The starting design is a 77-residue minibinder aimed at bis(5'-nucleosyl)-tetraphosphatase [asymmetrical] from Endomicrobiia.

Target sequence: MLKEFSCGAVVYKVESGQPVFLLVFSKRNGNWGFPKGHIESGETEKSAAKREIFEETGISEIEFVGNFRAEDTYIISGALKETKDKPVEKHSVYFLAKALIETEKYDVNEISEVAWFNKADAKNKLSFENQKKMLELANEAIIKTEGI

Starting binder: DKLYDYIISIIGPGEDGKDFYVSASIKDLSSDDPNNNKLIFGFNYKGKVTDKESAEKTAKELKKIAEEKLEEYKKKQ

Folding the sequences together gives this model.
Amino acid sequence: MLKEFSCGAVVYKVESGQPVFLLVFSKRNGNWGFPKGHIESGETEKSAAKREIFEETGISEIEFVGNFRAEDTYIISGALKETKDKPVEKHSVYFLAKALIETEKYDVNEISEVAWFNKADAKNKLSFENQKKMLELANEAIIKTEGI
Amino acid sequence: DKLYDYIISIIGPGEDGKDFYVSASIKDLSSDDPNNNKLIFGFNYKGKVTDKESAEKTAKELKKIAEEKLEEYKKKQ
Repeated sequence: MLKEFSCGAVVYKVESGQPVFLLVFSKRNGNWGFPKGHIESGETEKSAAKREIFEETGISEIEFVGNFRAEDTYIISGALKETKDKPVEKHSVYFLAKALIETEKYDVNEISEVAWFNKADAKNKLSFENQKKMLELANEAIIKTEGI
Repeated sequence: DKLYDYIISIIGPGEDGKDFYVSASIKDLSSDDPNNNKLIFGFNYKGKVTDKESAEKTAKELKKIAEEKLEEYKKKQ
């Protein structure tokens, strides 16, 4: 069984007293999700997360919030292969990142692969229960940190 | 042939080092349009899970449930 290790973050900002969340659409997987990717040689988890956020969304001005670090360990398999399932075990680590300055180089909501959503809309865009749970954990931490 | 993707997931430990969350999701990927991929089954284990060994045991139980739901879904197709 192949194992993959990725780092990313739930990226948020506060608008009108409410958190809004940054999601990316993966054309490869056909799903909305959080920005993340594989750790490269010589990176820490946080440096990998910061690099992946920038590469996928164009946002470089972030602050990691609190001690938030949540792991999502899961197995993806095609349910039916005639000869053998080739499952992949994925380990993803998510930090919580507040966007300090939205990049003025990109209109994030006009990039078809990247957009900001309030909590309810983000939950609906996320296809899988593990992603919805990660959003919930992040939202709880944001409310606590931001006092909202 | 129909194509299905399923995920059995353990999230945790939480910030306090104790809480784990276990879920299952099944998606029908048979459409040519990825925006039409359909969630067949989504389930979060609602009991308290406070260690990794218990989370792994719960994940195996959810896997069996997910496989049963997928088989039911296939029979209706």

The binder's first strand pairs with a target strand, with backbone hydrogen bonds running from Y4, I8, I10 and G12 to the target's A79, I75, T73 and E71. Side chains fill in alongside: I7, S25 and K27 rest against the target's F128, while S9, I11 and Y21 meet a target helix carrying N130, K133 and L137.

Nothing here is measured: the structures are models, and each effect on binding is a computed judgment of the modelled interface. Every mutant is made from the reference, the best design up to that point, and compared with it.

## Mutant 1: A24->N

A24, on the binder's second strand, has no regular contact with the target. Asparagine here is predicted to weaken binding greatly, leaving no reliable placement for the binder. Contacts don't explain this, though a polar side chain might disturb the binder's own fold.

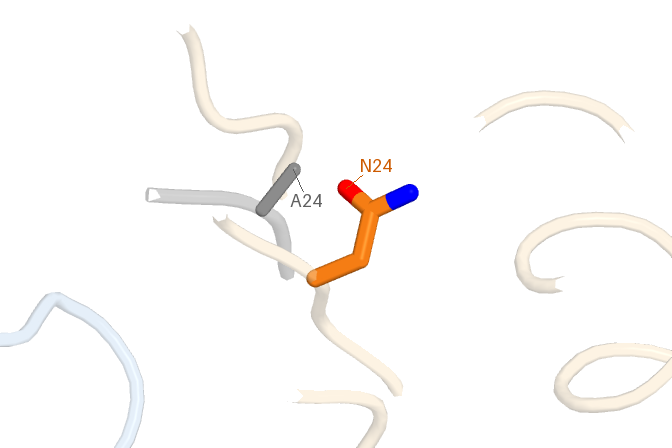
A24->N, with no target residue near enough to draw; close-ups show old side chains in gray, new ones in orange and target residues in blue. Only one of the repeated predictions is pictured each time, with dashes for its possible hydrogen bonds; a bond that most other predictions lack is treated as absent in the text.

## Mutant 2: Y6->A and K27->W

Y6 grazes the target's I75, I76 and S77, and K27 leans on its F128. The pair comes out far behind in the prediction, with no dependable docking. Either trimming the pairing strand or adding bulk beside F128 could be responsible.

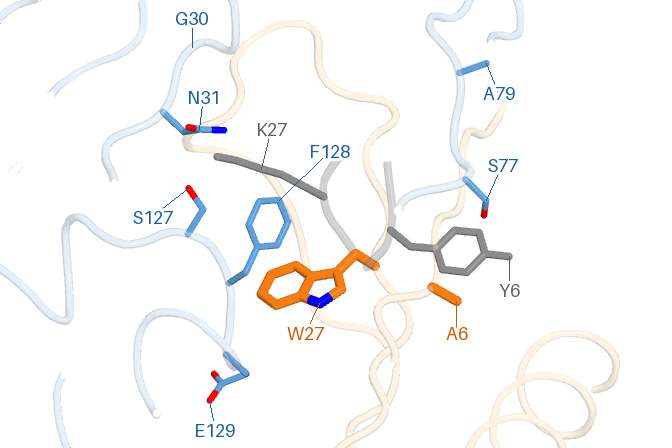
Y6->A and K27->W, with target residues including N31, S77 and F128.

## Mutant 3: I10->A and Y21->L

I10 shares a backbone hydrogen bond with the target's T73, and Y21 lies against its K133 and L137. By the model, this mutant is much less likely to bind, and its position is uncertain. Alanine favors strands less than isoleucine, and leucine lacks a flat ring, so either could matter.

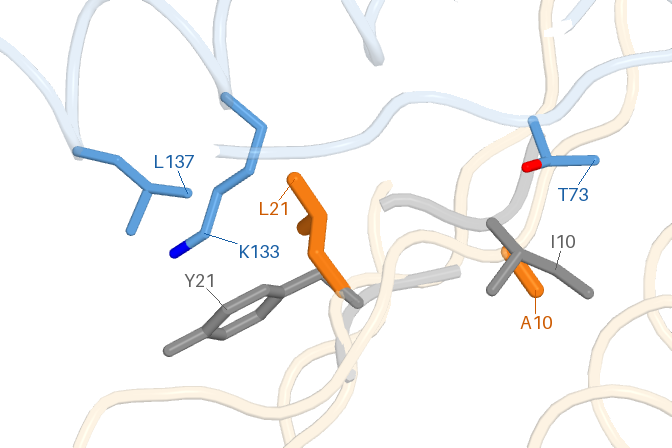
I10->A and Y21->L laid onto the earlier pose, with the target's T73, K133 and L137.

## Mutant 4: P13->Y

P13, at the end of the pairing strand, brushes the target's R69 and E71. Tyrosine falls far behind in the prediction, and no convincing complex forms. The proline's faint contacts offer little explanation for so large a drop.

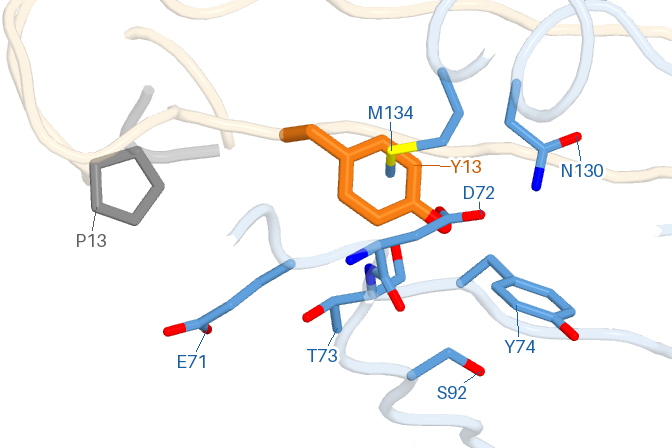
P13->Y laid onto the earlier pose, with target residues including E71, D72 and M134.

## Mutant 5: G42->E

G42, on the binder's third strand, only just reaches the target's E129. The substitution is predicted to weaken binding. Although the binder's D5 gains contact with the target's F128, the new glutamate sits close to E129, and repulsion between the negative charges is the likely cost.

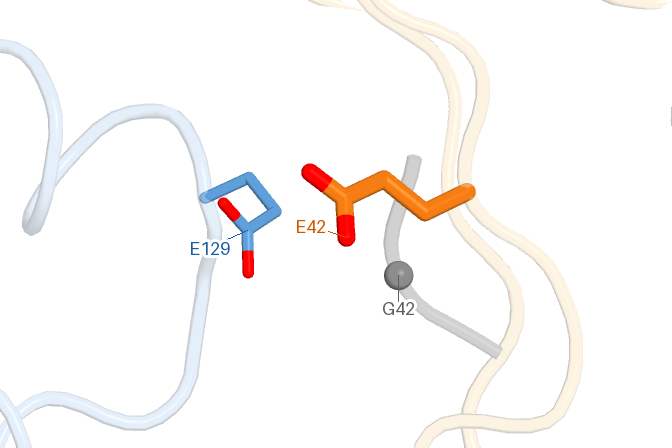
G42->E beside the target's E129.

## Mutant 6: A24->K and K74->R

Neither A24 nor the binder's helical K74 keeps contact with the target. The model makes this mutant far less likely to bind and cannot place it with confidence. With asparagine also faring badly at 24, that position may need a small or nonpolar residue, though K74->R cannot be ruled out.

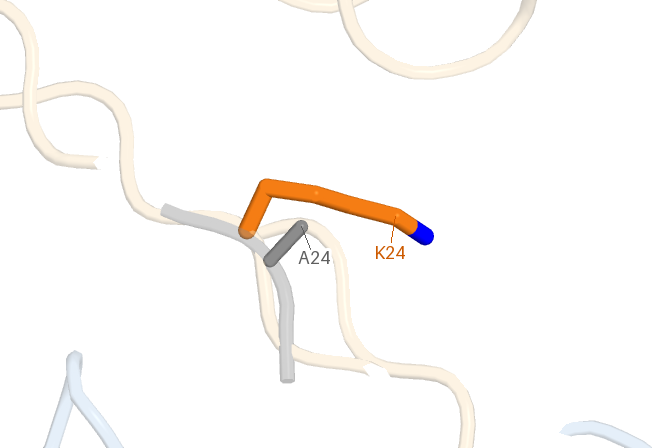
A24->K, with no target residue near enough to draw.

## Mutant 7: Y21->F and N35->V

Y21 rests on the target's K133 and L137, while N35, in a loop, skims its F25. This mutant comes out ahead in the prediction, and both substitutions enter the reference.

F21 keeps the ring's contacts, and V35 makes no lasting ones. The binder's L3 now meets the target's K81, and I11 reaches its M134. Dropping the hydroxyl may suit the greasy patch formed by L137 and the stem of K133, but neither substitution is tested alone.

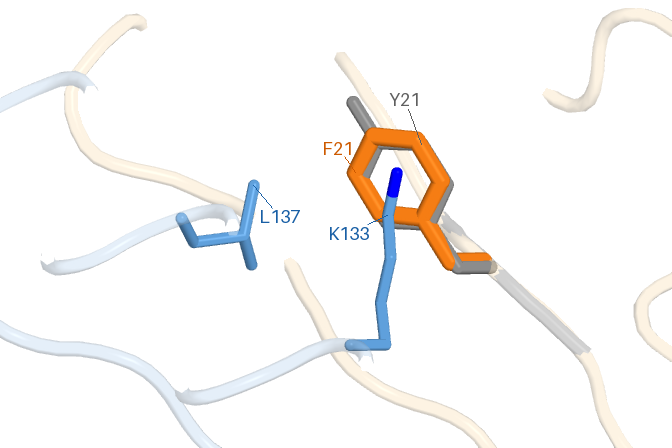
Y21->F against the target's K133 and L137.

## Mutant 8: Y6->N and I10->Y

In the new reference, Y6 touches the target's S77 and bonds to its backbone, as I10 does with T73. Binding is predicted to weaken sharply, with no trustworthy pose. Both substitutions fall in the pairing strand, so either might upset its alignment.

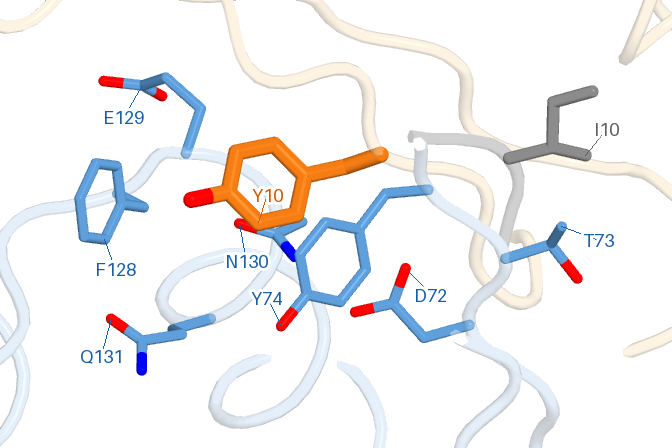
I10->Y laid onto the earlier pose, with target residues including T73, Y74 and F128.

## Mutant 9: I10->N and F43->M

I10 pairs with the target's T73, and F43 lightly touches its E129. The mutant lands far behind in the prediction and finds no settled position. Alanine, tyrosine and asparagine at 10 have all fared badly, hinting that branched isoleucine holds the strand in shape, although each came with another substitution.

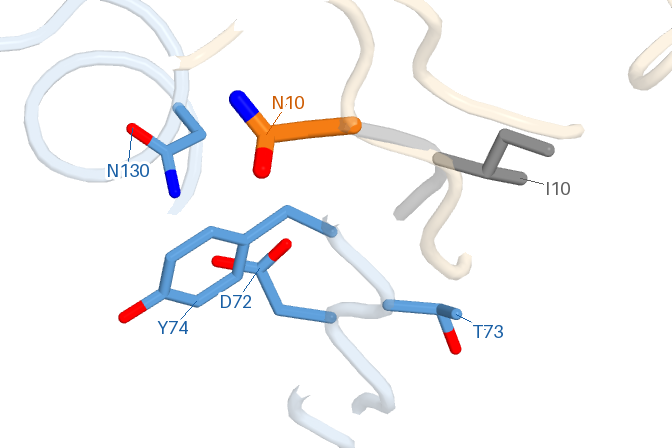
I10->N laid onto the earlier pose, with the target's D72, T73, Y74 and N130.

## Mutant 10: G12->R

G12 bonds to the backbone of the target's E71. With arginine, the design is more likely to bind, by the model, and becomes the reference.

R12 keeps that bond, and the binder's G14 adds a backbone bond to the target's R69, while K27 loses a hydrogen bond to the target's S127. Replacing a flexible glycine probably steadies the strand and lets the pairing run further.

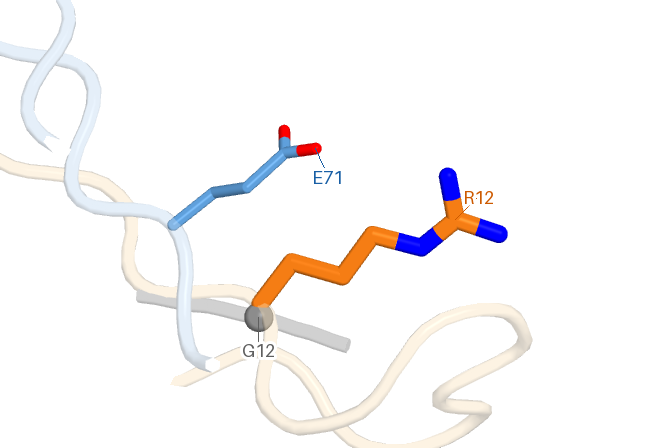
G12->R beside the target's E71.

## Mutant 11: S23->K and L29->I

S23 grazes the target's E129 and N130, and the loop residue L29 sits against its L80. Together these substitutions are predicted to weaken binding greatly, and the docking becomes unreliable. Lysine may be too long for the space by the target helix, or isoleucine's branching may distort the loop.

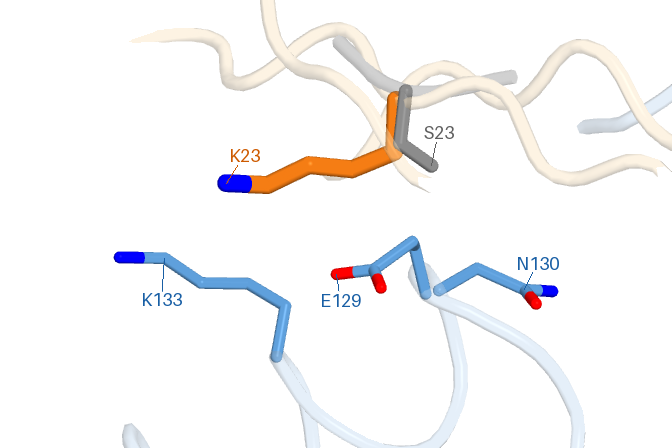
S23->K near the target's E129, N130 and K133.

## Mutant 12: Y6->I

Y6 meets the target's S77 through both packing and a backbone hydrogen bond. Isoleucine is predicted to strengthen binding and is carried forward.

I6 keeps the bond and gives up the packing, so the ring appears dispensable. Isoleucine's preference for strands is a plausible reason, consistent with the poor showing of the mutants carrying alanine or asparagine here.

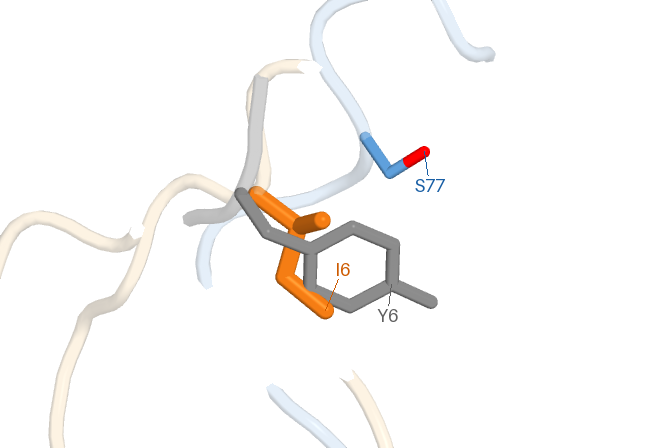
Y6->I beside the target's S77.

## Mutant 13: D1->E, P13->Y and G42->N

D1 has no regular target contact, P13 brushes the target's R69, A70 and L137, and G42 skims its E129. The combination comes out ahead in the prediction, and all three join the reference.

E1 only grazes the target's K81, but Y13 lies against its K133 and L137. N42 nestles against the target's F128 and E129 and hydrogen-bonds to the backbone of S127 and E129; a neutral amide can do this without the repulsion glutamate faced.

The neighbors shift too. R12 forms a salt bridge with the target's E71, though it also nears the positive R69. F21 trades the target's L137 for E129, and G14 and S25 lose their bonds to the target backbone.

P13->Y alone fared very badly in the starting design, so its effect seems to depend on its companions or on the intervening substitutions. None of the three can take the credit individually.

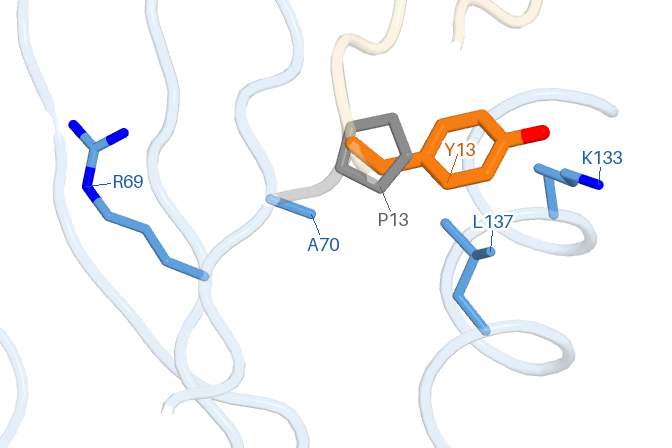
P13->Y with the target's R69, A70, K133 and L137.

## Mutant 14: I11->L

I11 sits among the target's D72, N130, K133 and M134. Leucine leaves predicted binding about the same, so the reference stands. L11 keeps D72 and K133 but loses the others, while F21 picks up N130 and R12 is no longer close to R69. These shifts may cancel out.

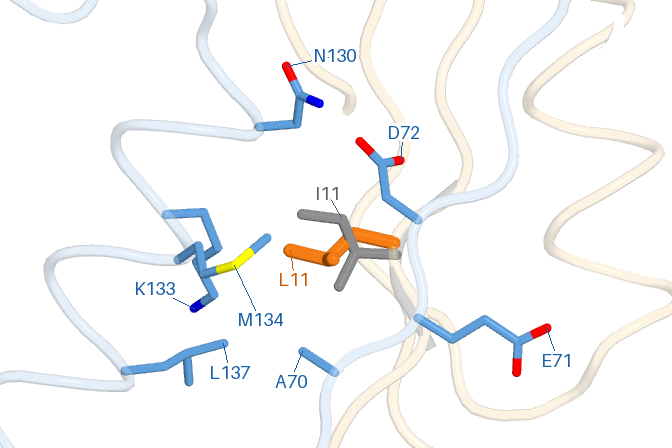
I11->L among target residues including D72, N130, K133 and M134.

## Mutant 15: S54->K

S54, on the binder's helix, makes no steady target contact. The mutant comes out level in the prediction and is not kept. K54 also stays clear of the target, which probably explains the indifference.

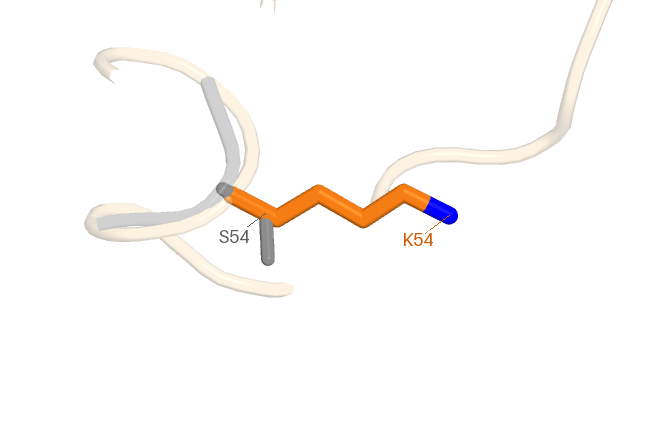
S54->K, with no target residue near enough to draw.

## Mutant 16: D5->W, I11->L and N44->A

D5 rests on the target's I76, I11 on its D72, N130, K133 and M134, and N44 just reaches its E129. By the model, this mutant is about as likely to bind as the reference, which stays.

W5 still touches I76, A44 settles against E129, and the binder's L3 gains the target's L80. The shifts seen with L11 alone recur. The extra nonpolar contact appears to add little.

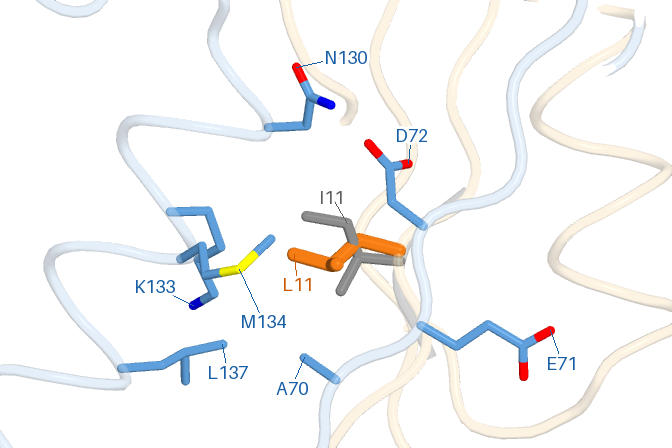
I11->L in the triple mutant, with target residues including D72, K133 and L137.

## The final design

The best design overall is mutant 13, carrying D1->E, Y6->I, G12->R, P13->Y, Y21->F, N35->V and G42->N. It comes out far ahead of the start in the prediction, with a confidently modelled interface.

Final binder: EKLYDIIISIIRYGEDGKDFFVSASIKDLSSDDPVNNKLIFNFNYKGKVTDKESAEKTAKELKKIAEEKLEEYKKKQ

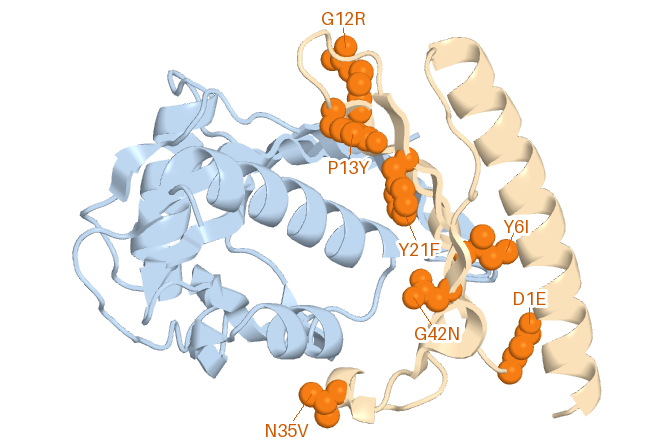
The final complex, with the target pale blue, the binder pale orange and side chains that differ from the start as orange spheres.

## What this target wants

The predictions favor a well-formed strand, binder positions 4 to 12, paired with the target's backbone from A79 to E71. Isoleucine suits 6 and probably 10, and arginine beats glycine at 12, where it can also reach the target's E71.

Beside that strand, they favor nonpolar packing: I7 against the target's Y74, I76 and F128, and isoleucine or leucine at 11 against its D72 and K133. The best design also sets aromatic rings at 13 and 21 against the target helix, though tyrosine at 13 works only in combination. Its N42 offers neutral hydrogen bonding to the backbone around the target's F128, a ring also covered by the binder's S25 and L39.

The predictions argue against a negative charge at 42, next to the target's E129, and against asparagine at 24, even though that position lies off the interface. Lysine at 23 or 24, tryptophan at 27 and replacements for I10 also look risky, though those warnings rest on paired substitutions.